Researcher: The target is a WYL domain-containing protein from Geomonas, possibly just one domain of it: MATNKAEQIKEIVKASIWATPSVADQPSVRLVRWSVMQTTEGHQHFVGYNVDGREGRVSTEIQCFNPKTAQGLTRSGRIYQLVGPAGHDSDGLWVWNNLANARKLQWWDVTEEFQRLLRDEAE

The starting design is an 85-residue minibinder: DNADYAKRKKKIAEFQFLIYEAIESGNEKDLKKIIKKFIALLKKSSLEEKKELFKILKELKEEMSEDDKELFEELEEIVVEINYD

Predicted structure:
């Protein structure tokens, strides 16, 4: 019996841990030139340049953010360390724009909100 | 330059071969091997190579049957999701 290949691929990807390093292998990500995007559902995502992986990165949904350490825990269980000033990394934004388009998300940049939290904590 | 262009063309040709194999695969076991190779090659690819692959996937998708368009949509998602985590 022929099975739809798209469904087979979804199952292969769903069962696979190969898309990115596992949380055990890379429990944290250092992100420079970072931005934060919020969707209409209220989910927030870090976007920027993953220093150690040397390419653009988008986090899963932010679960909590500690402005004292500039660290966010995301849904995958990975910790994102924001490093240096906020920015607009073209590689990270490319990933975000195409991800948002593929998932038909409406979103806006909320980076200033996080910058405010960091400034308030430093004072 | 010519050496960088040749390397990128070779990488894209490797992806196109894997895409062709996925279209022609007749069983889930073979498809799984092909998708694992596709993901492994993506992990070794630069952003420029991923951007070029993504463009090619979109262009090829427009010429496909409805069933094959769904296959291409899944491949496009893999390319983007490799950097979503």
């Amino acid at each position: 019996m022929a099975t739809n290949k798209a469904e087979q691929i979804k199952e292969i990807v769903k069962a696979s841990i190969w898309a990115t390093p596992s949380v055990a292998d890379q429990p944290s990500v250092r992100l420079v030139r970072w931005s934060v995007m919020q969707t209409t559902e209220g989910h927030q995502h870090f976007v920027g340049y993953n220093v150690d992986g040397r390419e653009g990165r988008v986090s899963t949904e932010i679960q909590c953010f500690n402005p004292k350490t500039a660290q966010g825990l995301t849904r995958s269980g990975r910790i994102y360390q924001l490093v240096g000033p906020a920015g607009h990394d073209s590689d990270g934004l490319w990933v975000w724009n195409n991800l948002a388009n593929a998932r038909k998300l409406q979103w806006w940049d909320v980076t200033e909100e996080f910058q405010r939290l960091l400034r308030d904590e430093a004072e | 330059d010519n050496a960088d262009y040749a390397k990128r063309k070779k990488k894209i040709a490797e992806f196109q071969f894997l895409i062709y194999e996925a279209i022609e695969s007749g069983n889930e076991k073979d498809l799984k091997k092909i998708i694992k190779k596709f993901i492994a090659l993506l992990k070794k690819s630069s952003l420029e190579e991923k951007k070029e692959l993504f463009k090619i996937l979109k262009e090829l998708k427009e010429e496909m049957s409805e069933d094959d368009k769904e296959l291409f949509e899944e491949l496009e998602e893999i390319v983007v999701e490799i950097n979503y985590d």

Where do they meet?

Modeller: The structures and binding outcomes here are all predictions, with nothing measured. The binder's second and fourth helices cover a target helix bearing Ile9, Ile12 and Val13. Its third and fourth helices meet another around target Trp94, Leu99 and Arg103, and its tail pairs with the target strand at Val58. Each trial starts from the best design so far, the baseline.

Researcher: What does D85N do at the binder's tip?

Modeller: Asp85 forms a salt bridge with target Arg78 and backbone hydrogen bonds with Val58, Arg78 and Tyr80. The replacement is expected to enhance affinity and joins the baseline. Asn85 gives up the bridge and the Tyr80 bond, but lies against target Arg57 and hydrogen-bonds to it, which may outweigh those losses.

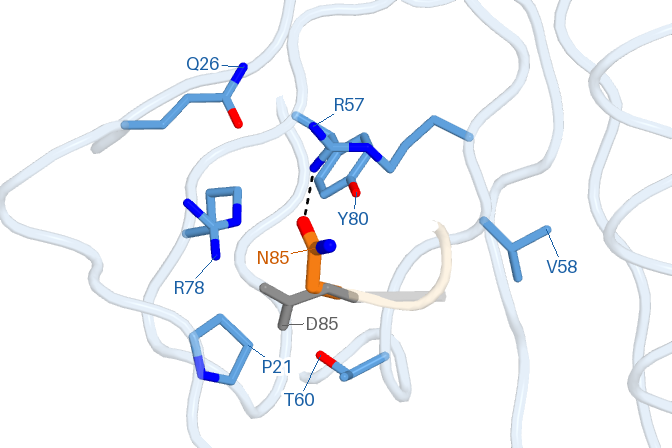
D85N, with the old side chain gray, the new one orange, and target residues including Arg57, Val58 and Arg78 blue. Each close-up shows one of several predicted models, with close polar atoms joined by dashes; only those that persist from model to model count as bonds in the text.

Researcher: And I39T together with K51L?

Modeller: Binder Ile39 touches target Trp18, while binder Lys51 rests on target Trp94 and pairs with Asp91. This trial is expected to reduce affinity greatly, so neither replacement stays. No reliable bound arrangement emerges. Losing a salt bridge and a hydrophobic contact could be responsible, but their effects cannot be separated.

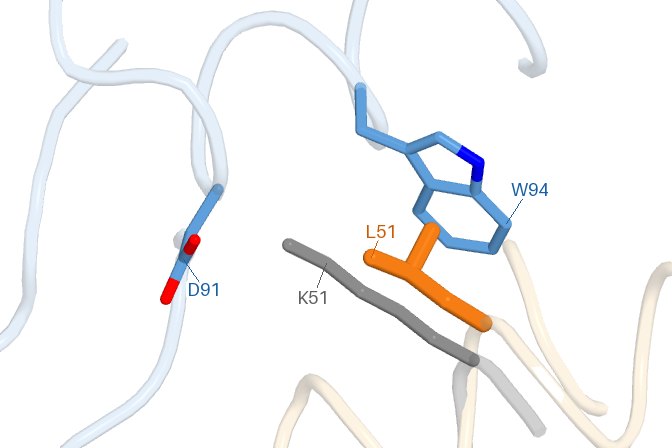
K51L beside target Asp91 and Trp94.

Researcher: What about I35V?

Modeller: Ile35 sits against target Ile9 and Ile12. Expected affinity is about the same, and the baseline stands. Valine reaches both partners, so the extra carbon of isoleucine seems dispensable.

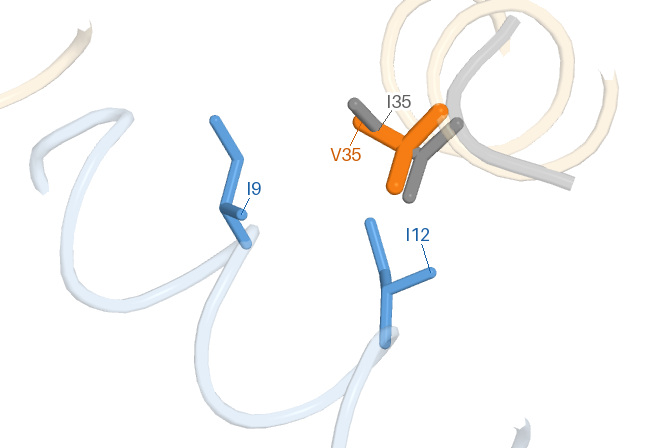
I35V with target Ile9 and Ile12.

Researcher: How does I82F fare in the fourth helix?

Modeller: Ile82 contacts target Trp18. The replacement is expected to leave affinity essentially unchanged and is not kept. Phe82 meets the same tryptophan, and its aromatic ring apparently offers no advantage over a branched hydrocarbon.

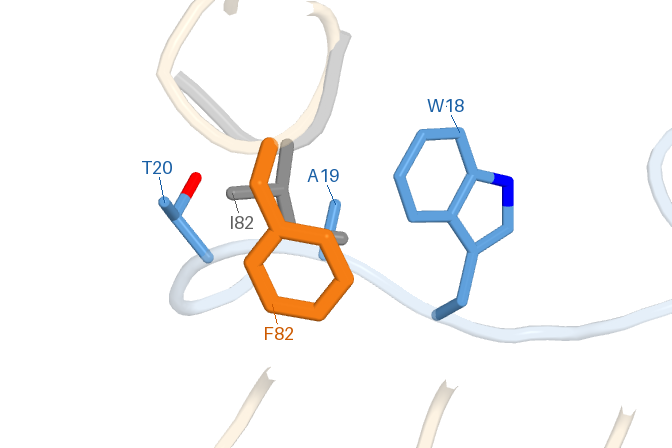
I82F near target Trp18, Ala19 and Thr20.

Researcher: Suppose I35R and E81D come together.

Modeller: Binder Ile35 covers target Ile9 and Ile12; binder Glu81 touches target Trp18 and forms a salt bridge with Arg103. A large reduction in affinity is expected, and the pair is dropped. The binder cannot be placed with confidence. Putting a charge against two isoleucines is plausibly costly, though shortening the acid at 81 may also matter.

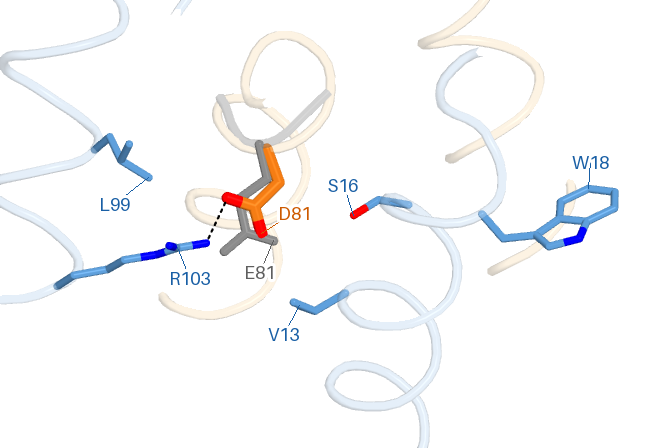
E81D among target Val13, Trp18, Leu99 and Arg103.

Researcher: Back at the tip, what does N85Q do?

Modeller: Asn85 engages target Arg57 and makes backbone bonds with Val58 and Arg78. Glutamine is expected to reduce affinity, so asparagine remains. The backbone bonds survive, but the Arg57 interactions vanish, as does binder Leu47's contact with target Glu55. An extra methylene probably carries the amide out of position.

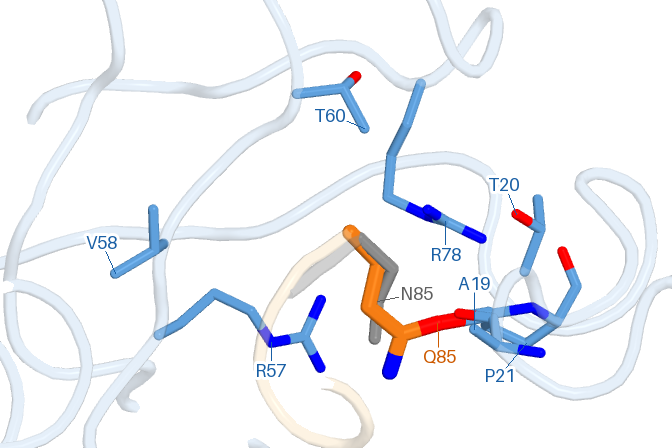
N85Q with target Arg57, Val58 and Arg78.

Researcher: What happens with E74F?

Modeller: Glu74, in the fourth helix, lies against target Ala6, Ile9 and Lys10, forming a salt bridge with the lysine. The replacement is expected to reduce affinity and is set aside. Phe74 touches target Ile9, Lys10 and Val13. The binder's first helix gains contacts, but binder Ala22, Ile23 and Ser25 lose their backbone bonds to target Lys5. Added packing seemingly cannot repay the loss of those bonds and the bridge.

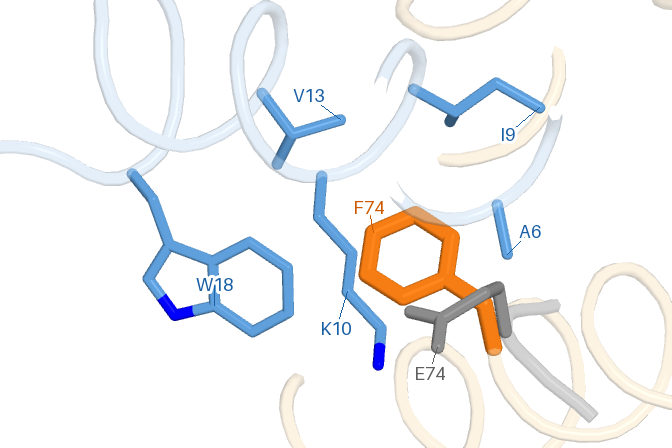
E74F beside target Ala6, Ile9, Lys10 and Val13.

Researcher: And E81L, further along that helix?

Modeller: Glu81 contacts target Trp18 and pairs with Arg103. Leucine is expected to enhance affinity and is carried forward. It only grazes target Val13, Leu99 and Arg103, while binder Lys43 gains a contact with target Ala19. These largely nonpolar surroundings may suit leucine better than an acid, although such light contacts explain little.

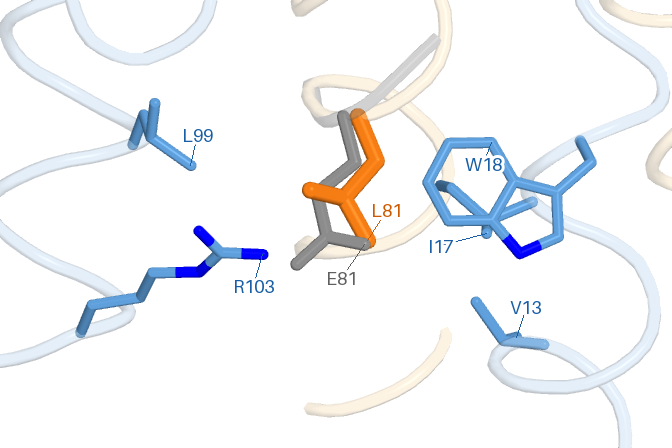
E81L among target Val13, Ile17, Trp18, Leu99 and Arg103.

Researcher: What does I78Q change?

Modeller: Ile78 rests against target Val13. Little change in affinity is expected, and the baseline keeps isoleucine. Glutamine preserves the contact, suggesting that this position tolerates a polar group.

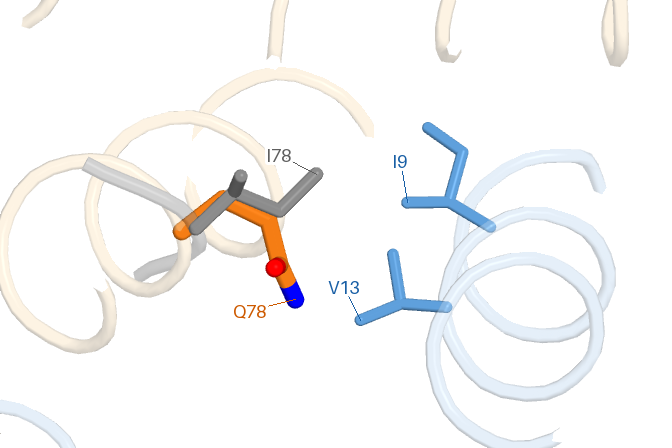
I78Q near target Ile9 and Val13.

Researcher: How about E28K with I35V, both in the second helix?

Modeller: Binder Glu28 touches target Gln8, and binder Ile35 meets target Ile9 and Ile12. Affinity is expected to stay roughly level, so neither is adopted. Those contacts persist, and Lys28 adds a salt bridge to target Glu11. Competition from water may leave that bridge worth little.

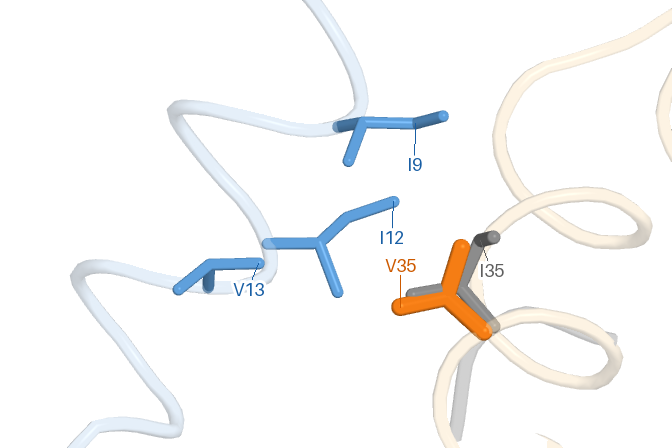
I35V with target Ile9, Ile12 and Val13.

Researcher: What comes of L47F with I78T?

Modeller: Leu47, in the binder's third helix, contacts target Glu55, Asp91 and Trp94, while binder Ile78 touches target Val13. The pair is expected to enhance affinity greatly, and both enter the baseline. Phe47 keeps leucine's partners and adds target Gly56 and Val95. Thr78 still meets Val13, which binder Ile39 now reaches too, while binder Lys43 leaves target Ala19. The ring may better fill the space between the target's strand and helix, but this trial alone cannot assign credit.

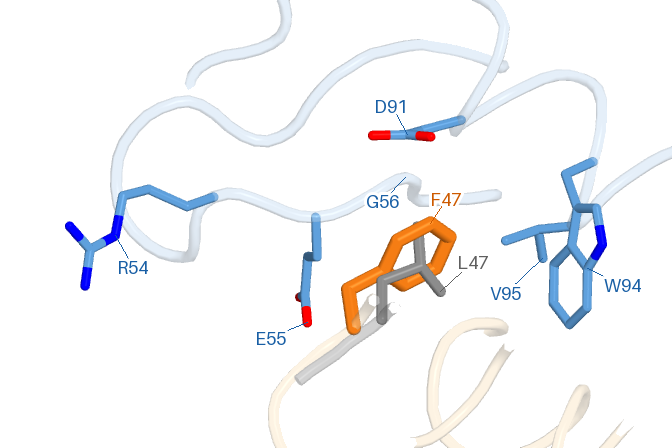
L47F among target Glu55, Gly56, Asp91, Trp94 and Val95.

Researcher: And E74W with Y84L?

Modeller: Binder Glu74 touches target Ala6 and Ile9 and pairs with Lys10. In the tail, Tyr84 spans target His45, Val58, Ser59, Thr60 and Leu99. Together the replacements are expected to reduce affinity, and both are discarded. Trp74 retains Ala6 and Lys10 without the salt bridge, and Leu84 reaches only Val58 and Leu99. Either the missing charge or the smaller tail footprint could account for it.

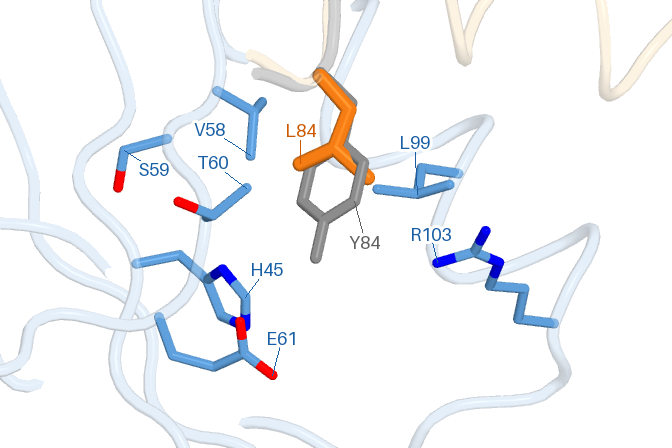
Y84L with target His45, Val58, Ser59, Thr60 and Leu99.

Researcher: What if T78I restores the original residue?

Modeller: Thr78 contacts target Val13. The reversal is expected to make no real difference to affinity, so threonine stays. Isoleucine also touches Val13; binder Ile39 loses that partner, and binder Leu81 gains target Trp18. Since either residue serves at 78, the earlier gain most likely comes from L47F.

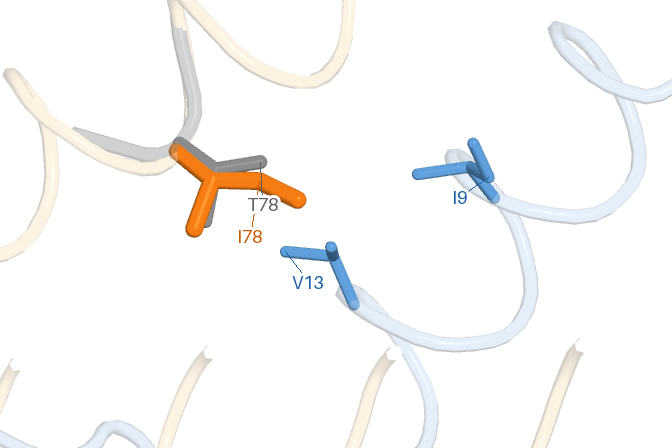
T78I beside target Ile9 and Val13.

Researcher: How do E24T and E28V fare together?

Modeller: Glu24, in the binder's first helix, only brushes target Lys5, and binder Glu28 lies against target Gln8. Expected affinity holds about steady, as does the baseline. Thr24 and Val28 make much the same contacts, so neither acid appears essential.

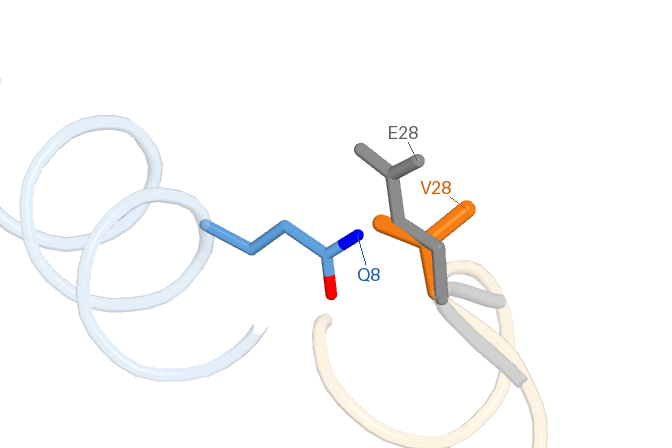
E28V next to target Gln8.

Researcher: What about F47M?

Modeller: Phe47 contacts target Glu55, Gly56, Asp91, Trp94 and Val95. Methionine is expected to give similar affinity, and phenylalanine is retained. Met47 touches only Asp91 and Trp94, so the ring's wider reach cannot be the whole explanation for its advantage over leucine. Side-chain shape may matter, but the contacts do not settle it.

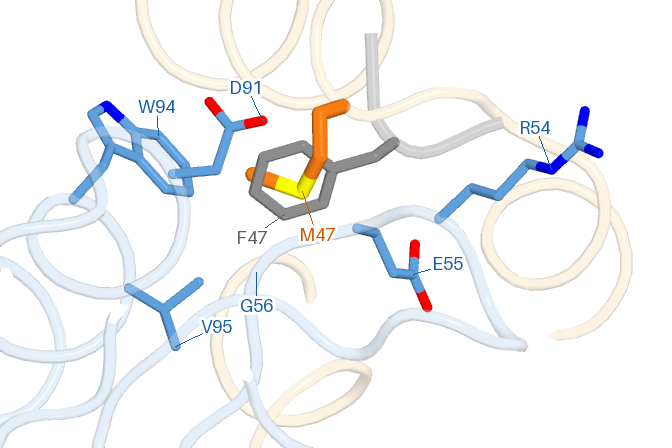
F47M among target Glu55, Gly56, Asp91, Trp94 and Val95.

Researcher: What follows from L71A with N83Y?

Modeller: Binder Leu71 touches target Lys5 and Ile9. Binder Asn83 hydrogen-bonds to target Glu55 and the Gly56 backbone, pairs backbones with Val58, and contacts Val95. This trial is expected to reduce affinity and is not carried forward. Ala71 loses Ile9, and Tyr83 loses the bonds to Glu55 and Gly56. Binder Glu74's bridge to target Lys10 also disappears. Lost packing and lost polar interactions could both contribute.

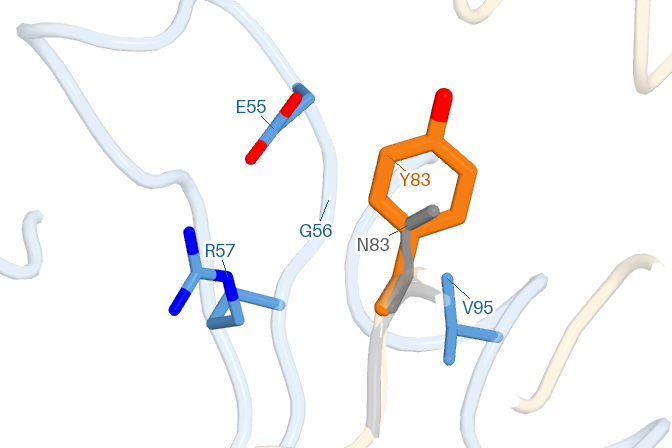
N83Y with target Glu55, Gly56, Arg57 and Val95.

Researcher: And E70F?

Modeller: Glu70, early in the fourth helix, makes glancing contact with target Thr3 and Ala6. No appreciable change in affinity is expected, so glutamate stays. Phe70 merely skims Ala6, probably lying too far toward the rim to bury its ring.

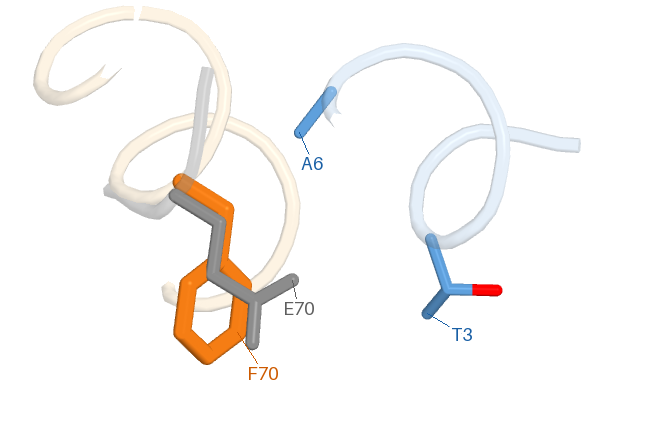
E70F near target Thr3 and Ala6.

Researcher: Which design comes out best overall?

Modeller: The one carrying L47F, I78T, E81L and D85N, a combination expected to enhance affinity greatly over the start, with a confidently predicted interface: DNADYAKRKKKIAEFQFLIYEAIESGNEKDLKKIIKKFIALLKKSSFEEKKELFKILKELKEEMSEDDKELFEELEETVVLINYN

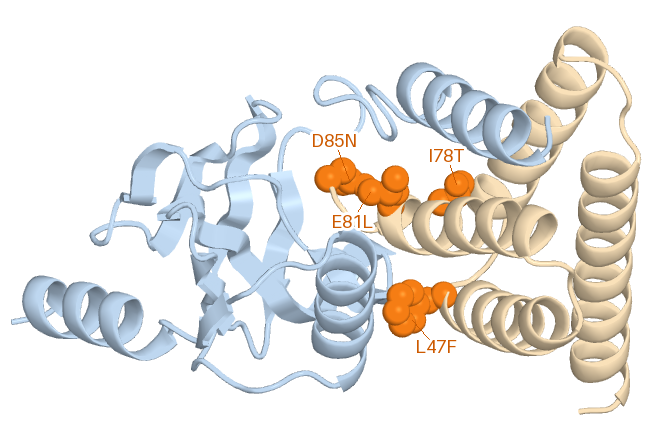
The final complex, with the target pale blue, the binder pale orange and the side chains that differ from the start as orange spheres.

Researcher: What does this target want from a binder, then?

Modeller: The predictions favor a tail whose backbone pairs with target Val58, supported by closely fitting side chains. Asparagine at binder position 85 does better than aspartate or glutamine, apparently by engaging target Arg57. Binder Asn83 and Tyr84 also look worth preserving, for hydrogen bonds and broad aromatic contact respectively, though each is changed only alongside another residue.

On the binder's helices, they favor phenylalanine or methionine at 47, against target Asp91 and Trp94, and leucine over glutamate at 81. Isoleucine or valine at 35 suits the hydrophobic patch at target Ile9 and Ile12, while glutamate at 74 complements target Lys10. Binder positions 24, 28, 70, 78 and 82 accept the alternatives tried without clear benefit.

The predictions argue against an aromatic residue at 74 and, less certainly because the replacements come in pairs, against a charge at 35, a smaller residue at 39 or 71, or the loss of binder Lys51. Salt bridges need judging individually: predicted affinity improves when those at 81 and 85 are given up, falls when the one at 74 goes, and hardly moves when one appears at 28.